# Design review: a minibinder for a DUF1801 domain-containing protein

Target, a DUF1801 domain-containing protein from Robiginitomaculaceae: MVTLSSDISPELASVIKSYPAAAQTYALNIRNLIHDIASEDPKIGQITETLKWGEPAFLTSKPKSGTTLRFDWKESRPDKIGLFVHCNTALIQTFRDMFGSALEFEGNRAIWLDLKAPPPEDILTVCIGKILTYHLNKGSS

Starting binder, 92 residues: SEIERLANDIRDDIRLMLIFMRRLRRRRRYRRRGLYRYIYRYFQKLARRMRRRGKNVDELERRIHRLYRLYKSGAGSRELFREMRIIIRLLQ

This is the structural model for those sequences.
Amino acid sequence: MVTLSSDISPELASVIKSYPAAAQTYALNIRNLIHDIASEDPKIGQITETLKWGEPAFLTSKPKSGTTLRFDWKESRPDKIGLFVHCNTALIQTFRDMFGSALEFEGNRAIWLDLKAPPPEDILTVCIGKILTYHLNKGSS
Amino acid sequence: SEIERLANDIRDDIRLMLIFMRRLRRRRRYRRRGLYRYIYRYFQKLARRMRRRGKNVDELERRIHRLYRLYKSGAGSRELFREMRIIIRLLQ
């Protein structure tokens, strides 16, 4: 069989398997989108998969082009997947400015993605891409 | 400078749109939705901020408007790519 996605790390796979079935499917789609975006832009570094606070986390290296992207399913919001960034990046405010009510935001760290009515993939691609390129444009210009 | 930062923001977002268009060609099933009205409003806002800082943005604003019309009208990916690349060069 030919696959277009990277092999998933066992620890990410274990965490994603703990999600409800619909959230598992969506989480894997988000993971595939992260890798697709990284593969299409040579300025984005290699994706390293790990856990941060028990949440699937995606880091860039060689170069460190972006900030850490995390996602998780939370029992408190059973119909959603949270996409998280460090609050000091101001990325959530940028996304709020760009997309307003098209996405659900929480504080300065989270975008909540509805499993039953997921946002358009083109909007999500812009968000993920900006996270993965955060350090390429941060503060230098 | 603020002008350089705003130009970088537009350029980076257009590069991400190019990534989306390449993925769309590969998948064949995904329809372009949502992004065009946000891109128009956002890019025009950034261009107006550049103008307030002294930059002549007449051509940039024309190209952003043209990209919006092409996207909204369902223009083929070749036309969209061409216009996006023009905007990227304009911002270099």

The site on the target is mostly helical. Hydrophobic residues, including I37, M98, F99, I123 and V126, lie among the acidic D36, E40, D97, E121 and D122, with K130 and the loop residue N137 also in reach. The starting binder covers it with its first two helices and the loop between them.

All structures and binding outcomes here are computed, and none has been measured. Each candidate is compared with the parent sequence, the best design up to that point. Swaps always refer to binder residues.

## L35I

Binder L35, in helix 2, packs against target F99, D122, I123 and V126 and makes a backbone hydrogen bond to D122. With isoleucine there, the modelled interaction is essentially unchanged. I35 keeps the packing without the hydrogen bond, suggesting that hydrophobic bulk matters more here. The parent keeps leucine.

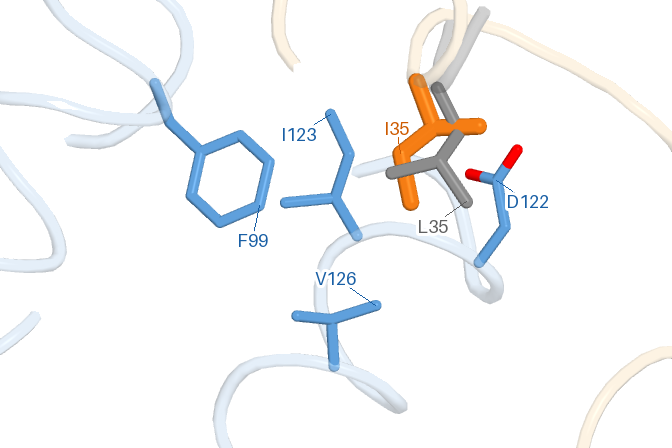
L35I beside target F99, D122, I123 and V126, with the old side chain gray, the new one orange and target residues blue. Dashes in these pictures mark polar contacts in a single prediction; the description keeps to bonds found in a majority of the models.

## Y38F and Y42M

Both tyrosines sit in helix 2 and touch target M98, and Y38 also lies against target F99, A102 and I123. The modelled interaction gets much weaker, and the candidate is dropped. No reliable complex is predicted, so the cost of losing one hydroxyl cannot be separated from that of losing the other ring.

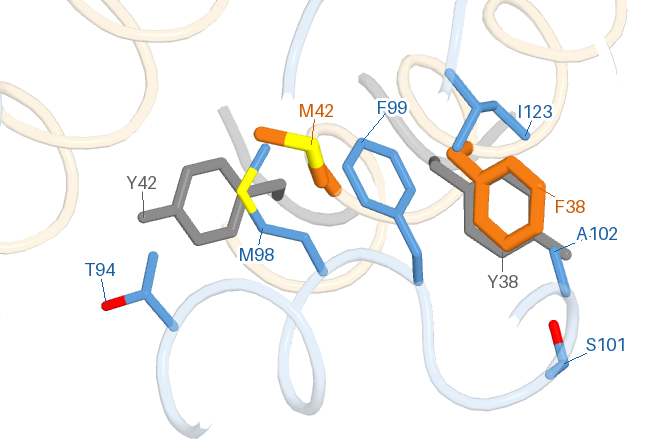
Y38F and Y42M with target M98, F99, A102 and I123.

## F20Y, R22Y, R23E and L35V

In helix 1, F20 rests on target D122 and T125, R22 grazes target E40, and R23 packs against target L33 and D36 while forming salt bridges with D36 and E121. L35 holds its hydrophobic patch. These swaps greatly weaken the modelled interaction and are discarded. The binder's placement becomes uncertain. A glutamate facing acidic residues is a plausible cause, though any of the swaps could contribute.

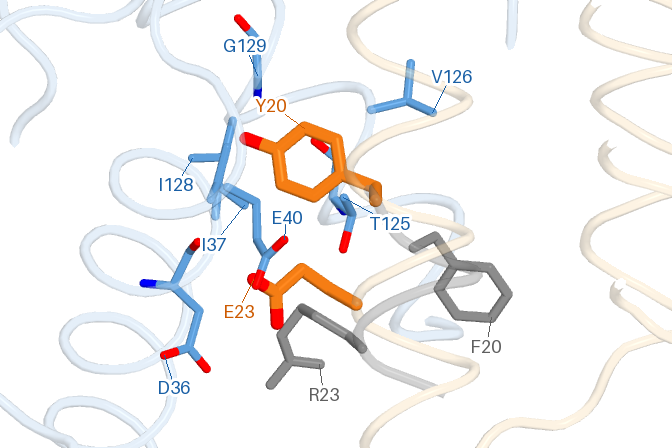
F20Y and R23E, overlaid on the earlier design's pose, near target D36, I37, E40 and T125.

## D12E, R22K, R26M and Y42V

Binder D12 hydrogen-bonds to target N137, R22 brushes target E40, R26 forms a salt bridge with E40, and Y42 leans on target M98. Again the modelled interaction is far weaker, so the parent stands. There is no dependable pose to inspect, but R26M removes a charge partner and Y42V a broad packing surface, and either might matter.

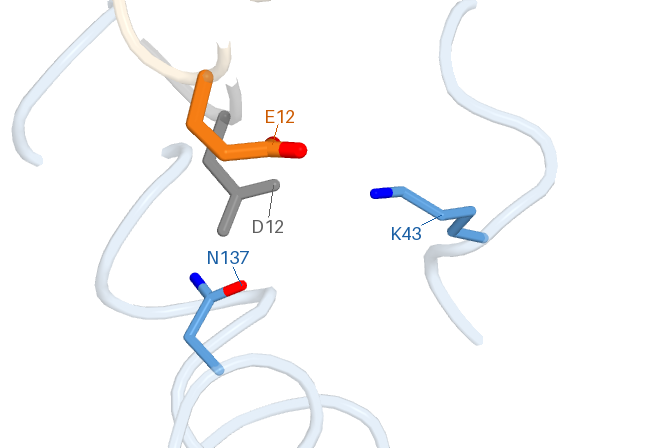
D12E near target K43 and N137.

## Y30F

Y30, in the binder's connecting loop, lies against target E121. Removing its hydroxyl makes no real difference to the modelled interaction. F30 has no lasting contact with the target, which suggests the original one contributes little. The swap is not kept.

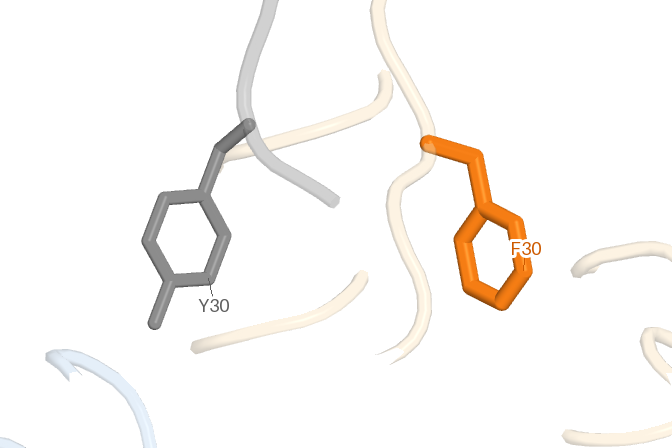
Y30F, with the old binder overlaid on the new pose and no target residue close enough to draw.

## D13T

Binder D13, in helix 1, forms a salt bridge with target K130. With threonine in its place, the modelled interaction gets much stronger. T13 hydrogen-bonds to K130, and binder D9, one turn away, takes over the salt bridge. The lysine thus keeps a charged partner, while a neutral residue probably sits more comfortably near the target's hydrophobic patch. This becomes the parent sequence.

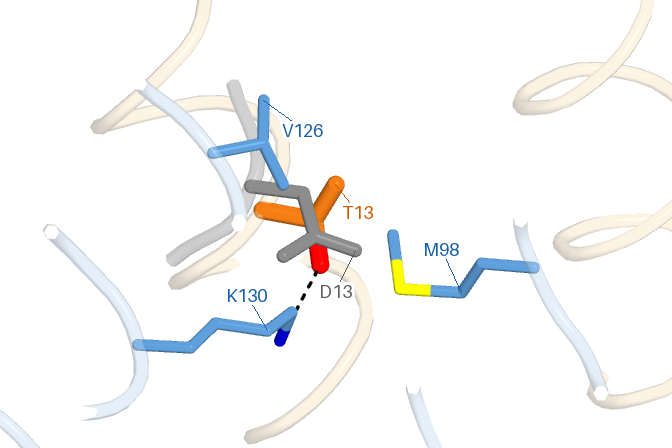
D13T with target M98, V126 and K130.

## K45R

K45, in helix 2, only just reaches target D97. Arginine leaves the modelled interaction about level. R45 hydrogen-bonds to the backbone of D97, but such a bond at the interface edge may gain little over one to water. The parent is unchanged.

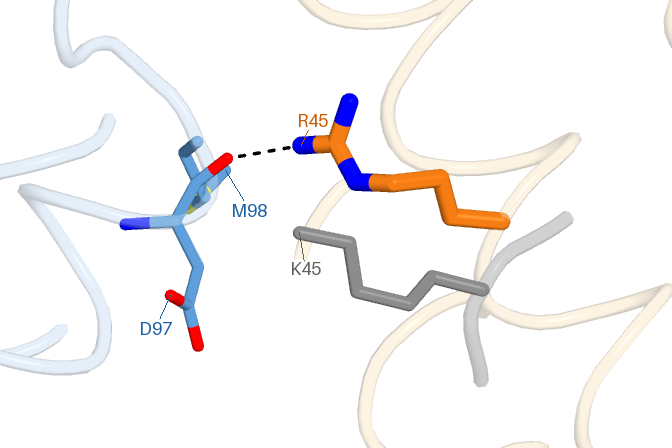
K45R beside target D97 and M98.

## F20M and Y42N

In the current parent, F20 packs against target E121, D122 and T125, and Y42 against target D97 and M98. Replacing both rings makes the modelled interaction much weaker. M20 retains D122 and T125, but N42 loses its hold and the binder shifts, with L35 leaving target F99, D122 and I123 for M98. One or both rings probably help to seat the helices, and both stay.

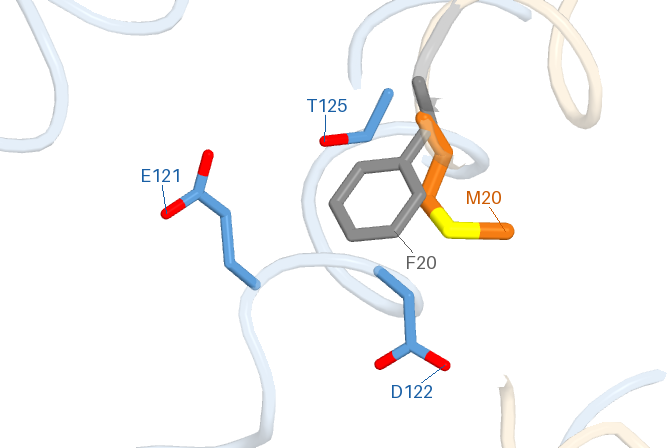
F20M with target E121, D122 and T125.

## D12T and Y38F

Binder D12 now only skims target N137, while Y38 covers target M98, F99, A102 and I123. The modelled interaction holds steady. T12 packs against and hydrogen-bonds to N137, and F38 keeps all its neighbours except M98. The hydroxyl at 38 looks dispensable, casting suspicion on Y42M in the earlier pair. Neither swap is adopted here.

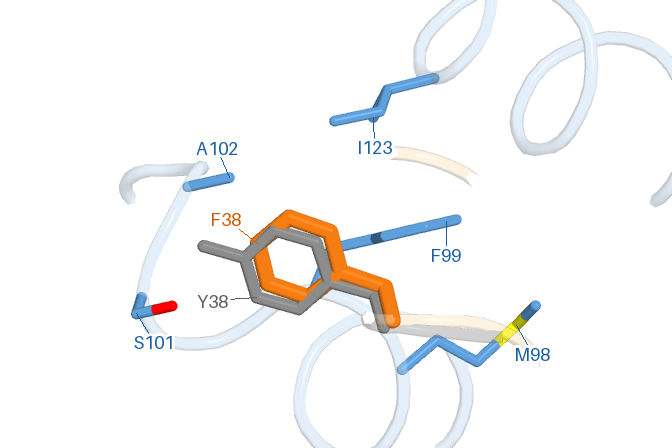
Y38F among target M98, F99, S101, A102 and I123.

## F20Y

Binder F20, against target E121, D122 and T125, gains a hydroxyl. No appreciable change in the modelled interaction follows. Y20 touches the same residues, so this polar surface seems to accept either ring. The parent keeps phenylalanine.

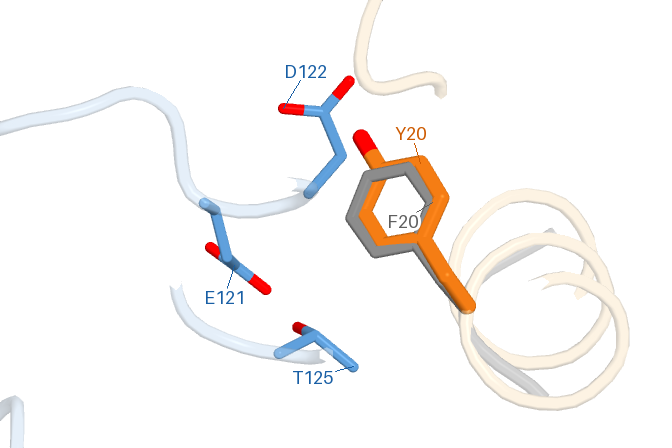
F20Y against target E121, D122 and T125.

## R5F and K45P

R5, early in helix 1, lightly touches target G139, as K45 does target D97. The modelled interaction gets weaker, and the pair is set aside. F5 merely grazes target N137, P45 has no stable contact, and binder Y42 loses D97, although new contacts appear elsewhere. Proline lacks the amide hydrogen a helix needs and may disturb helix 2, but its effect is not isolated.

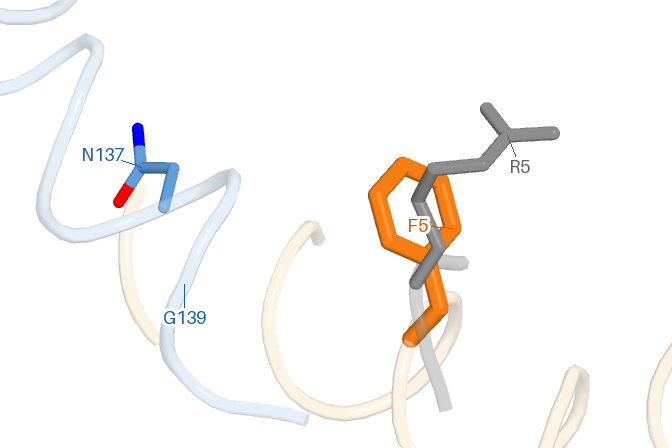
R5F near target N137 and G139.

## L16I and Y38F

L16, in helix 1, lies on target V126, G129 and K130, and Y38 on the patch around target F99. The modelled interaction comes out much the same. I16 adds target T125, binder I19 reaches target I37, and F38 again gives up M98. These look like exchanges of comparable packing, and the parent stays.

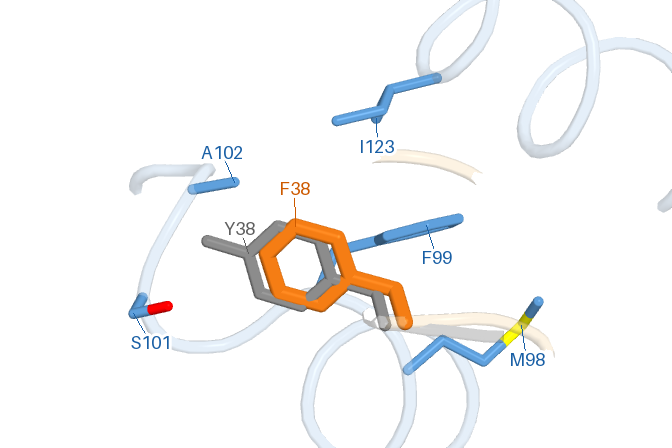
Y38F beside target M98, F99, A102 and I123.

## L16V, F20Y, G34R and Q44K

Binder L16 touches target V126, G129 and K130, and F20 touches target E121, D122 and T125. G34 and Q44, in helix 2, have no regular target partner. Together the swaps make the modelled interaction stronger, and all four enter the parent sequence.

V16 keeps the leucine's contacts, Y20 loses E121, R34 brushes D122 and K44 stays clear. Binder I19 and R23 both gain target I37. The smaller valine may let helix 1 settle closer, and added positive charge may suit the acidic site. F20Y alone made no difference, but the credit cannot be assigned further.

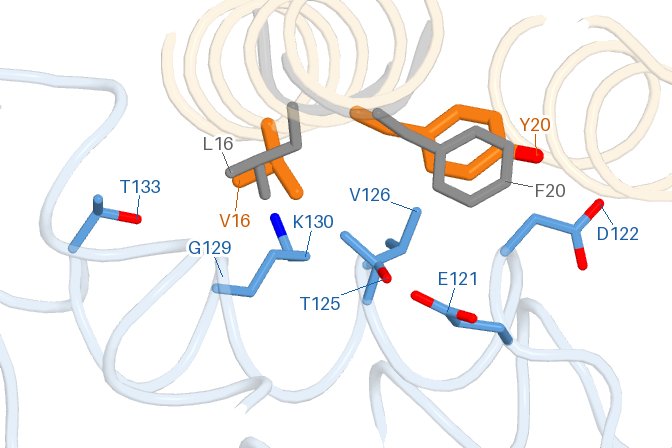
L16V and F20Y with target D122, T125, V126, G129 and K130.

## S77D

S77, in helix 4, makes no sustained contact with the target. Aspartate there neither strengthens nor weakens the modelled interaction noticeably. D77 also stays off the target, which probably explains the result, although binder Y38 gains a hydrogen bond to target S101 and binder R33 leaves target D122. Serine is retained.

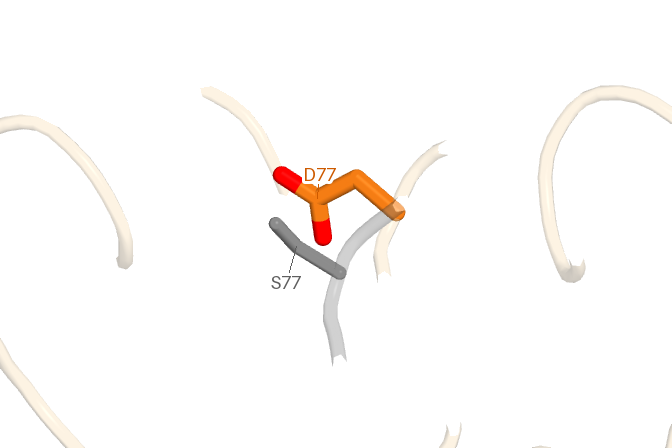
S77D, with no target residue near enough to draw.

## R37E and K45Y

Binder R37, in helix 2, has no steady partner on the target, while K45 now hydrogen-bonds to the backbone of target D97. The modelled interaction stays roughly where it was. E37 remains out of contact and Y45 only skims D97, so that bond again appears to count for little. Neither swap is carried forward.

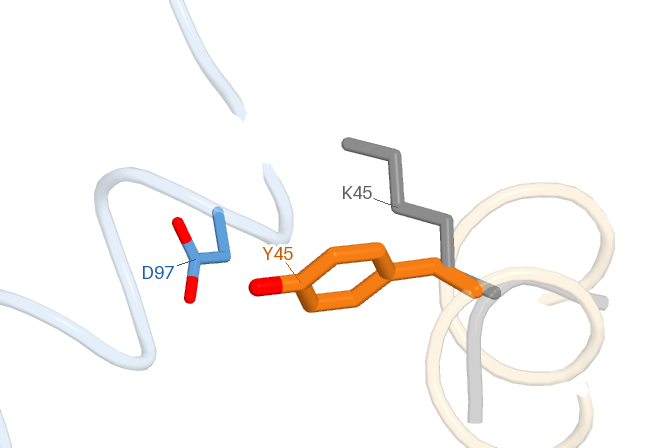
K45Y beside target D97.

## Y42M and K45Y

Binder Y42 packs against target D97 and M98, next to the bond from K45 to D97. This time the modelled interaction weakens sharply, and the parent stands. M42 holds only M98, Y45 has no stable contact, and binder I19 and R23 lose target I37 as the interface rearranges. Since K45Y was tolerated in the previous candidate, losing the tyrosine at 42 is the likelier cause.

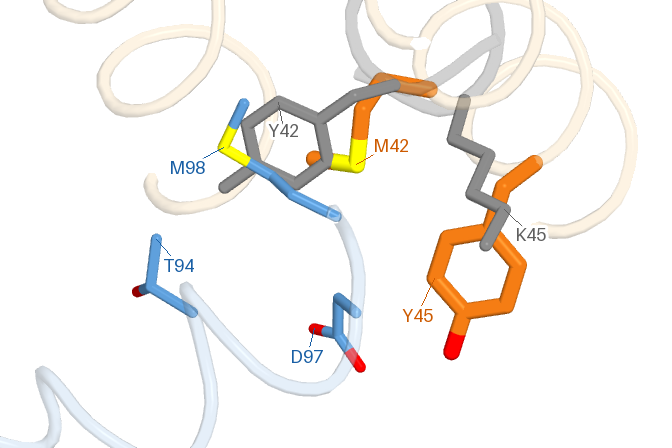
Y42M and K45Y with target T94, D97 and M98.

## R23M and Y38F

Binder R23 forms salt bridges with target D36 and E121 and packs against target I37 and E40. Y38 lies on target F99, A102 and I123. The modelled interaction gets stronger, and both swaps join the parent sequence.

M23 gives up the salt bridges and packs against D36, I37 and E40, F38 keeps the tyrosine's contacts, and binder L35 regains its backbone hydrogen bond to target D122. Methionine may cover I37 without the cost of burying a charge. Y38F brought no gain in earlier pairs, which points to R23M without isolating it.

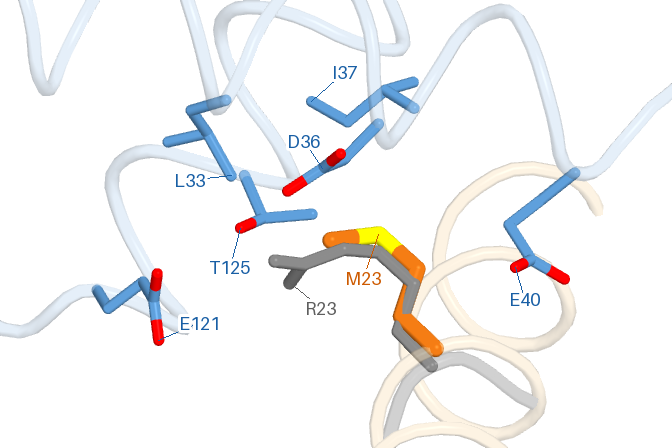
R23M among target L33, D36, I37, E40, E121 and T125.

## D9T, R26F, R29K and R33K

Binder D9, R26 and R29 form salt bridges with target K130, E40 and E121 respectively, and R33, in the loop with R29, rests on target D122. The result is a far weaker modelled interaction, and the swaps are dropped. No trustworthy pose emerges. Removing the charges at 9 and 26 seems the larger chemical change, but the lysines may also contribute.

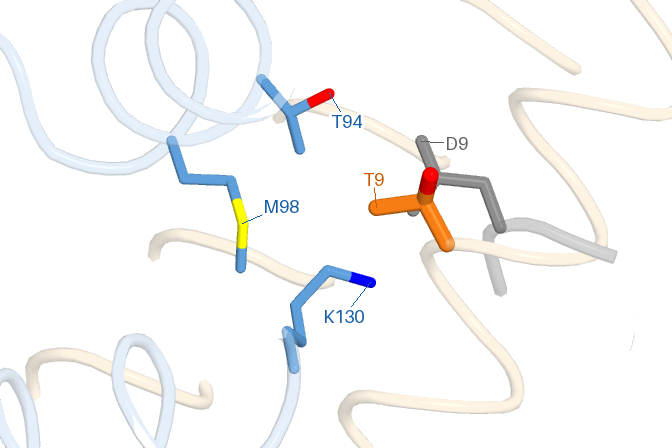
D9T, overlaid on the earlier design's pose, near target T94, M98 and K130.

## R27K and Y42F

R27, in helix 1, forms a salt bridge with target E121, and Y42 packs against target D97 and M98. Under these conservative swaps the modelled interaction gets much weaker, and the parent remains. K27 loses the bridge and only grazes target D36, while F42 keeps its packing. Binder I19, M23 and L35 also lose contacts. The lost bridge could be responsible, but so could the missing hydroxyl, whose role the contacts do not explain.

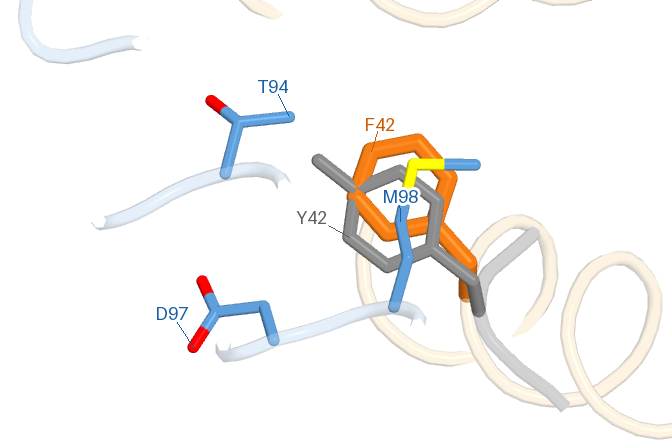
Y42F with target T94, D97 and M98.

## The resulting design

The best design carries D13T, L16V, F20Y, R23M, G34R, Y38F and Q44K: SEIERLANDIRDTIRVMLIYMRMLRRRRRYRRRRLYRFIYRYFKKLARRMRRRGKNVDELERRIHRLYRLYKSGAGSRELFREMRIIIRLLQ

Its modelled interaction is far stronger than that of the starting binder, and its interface is predicted with confidence.

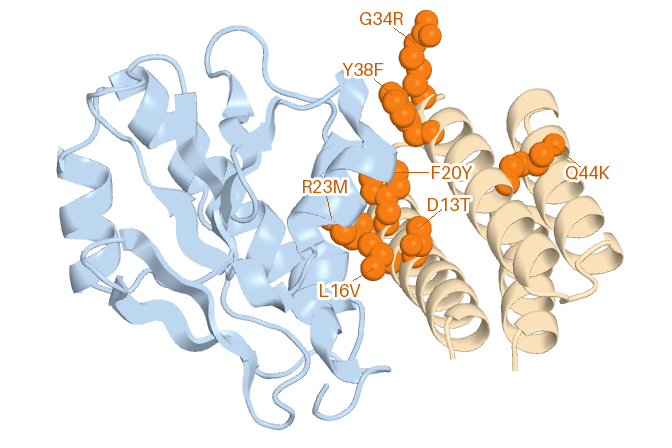
The whole final complex, with the target pale blue, the binder pale orange and side chains that differ from the start as orange spheres.

## What the target wants from a binder

The predictions favor a hydrophobic centre bordered by matching charges. On binder helix 2, leucine or isoleucine at 35 and an aromatic ring at 38 cover the target's patch around F99 and I123. Tyrosine at 42 lies over target D97 and M98 and is best kept: every candidate replacing it has a much weaker modelled interaction, although each also carries other swaps.

On helix 1, the predictions favor a compact hydrophobic residue at 16 against target V126 and G129, phenylalanine or tyrosine at 20 against T125, and nonpolar side chains at 19 and 23 over I37. The clearest single gain is neutral threonine at 13, with binder D9 supplying the charge for target K130. Binder arginines at 26, 27 and 29 pair with target E40 and E121.

Combinations that remove these border charges fare poorly in the models, as do those placing glutamate at 23 or proline in helix 2. Extra hydrogen bonds at the edge, from binder positions 12 or 45, bring little predicted benefit.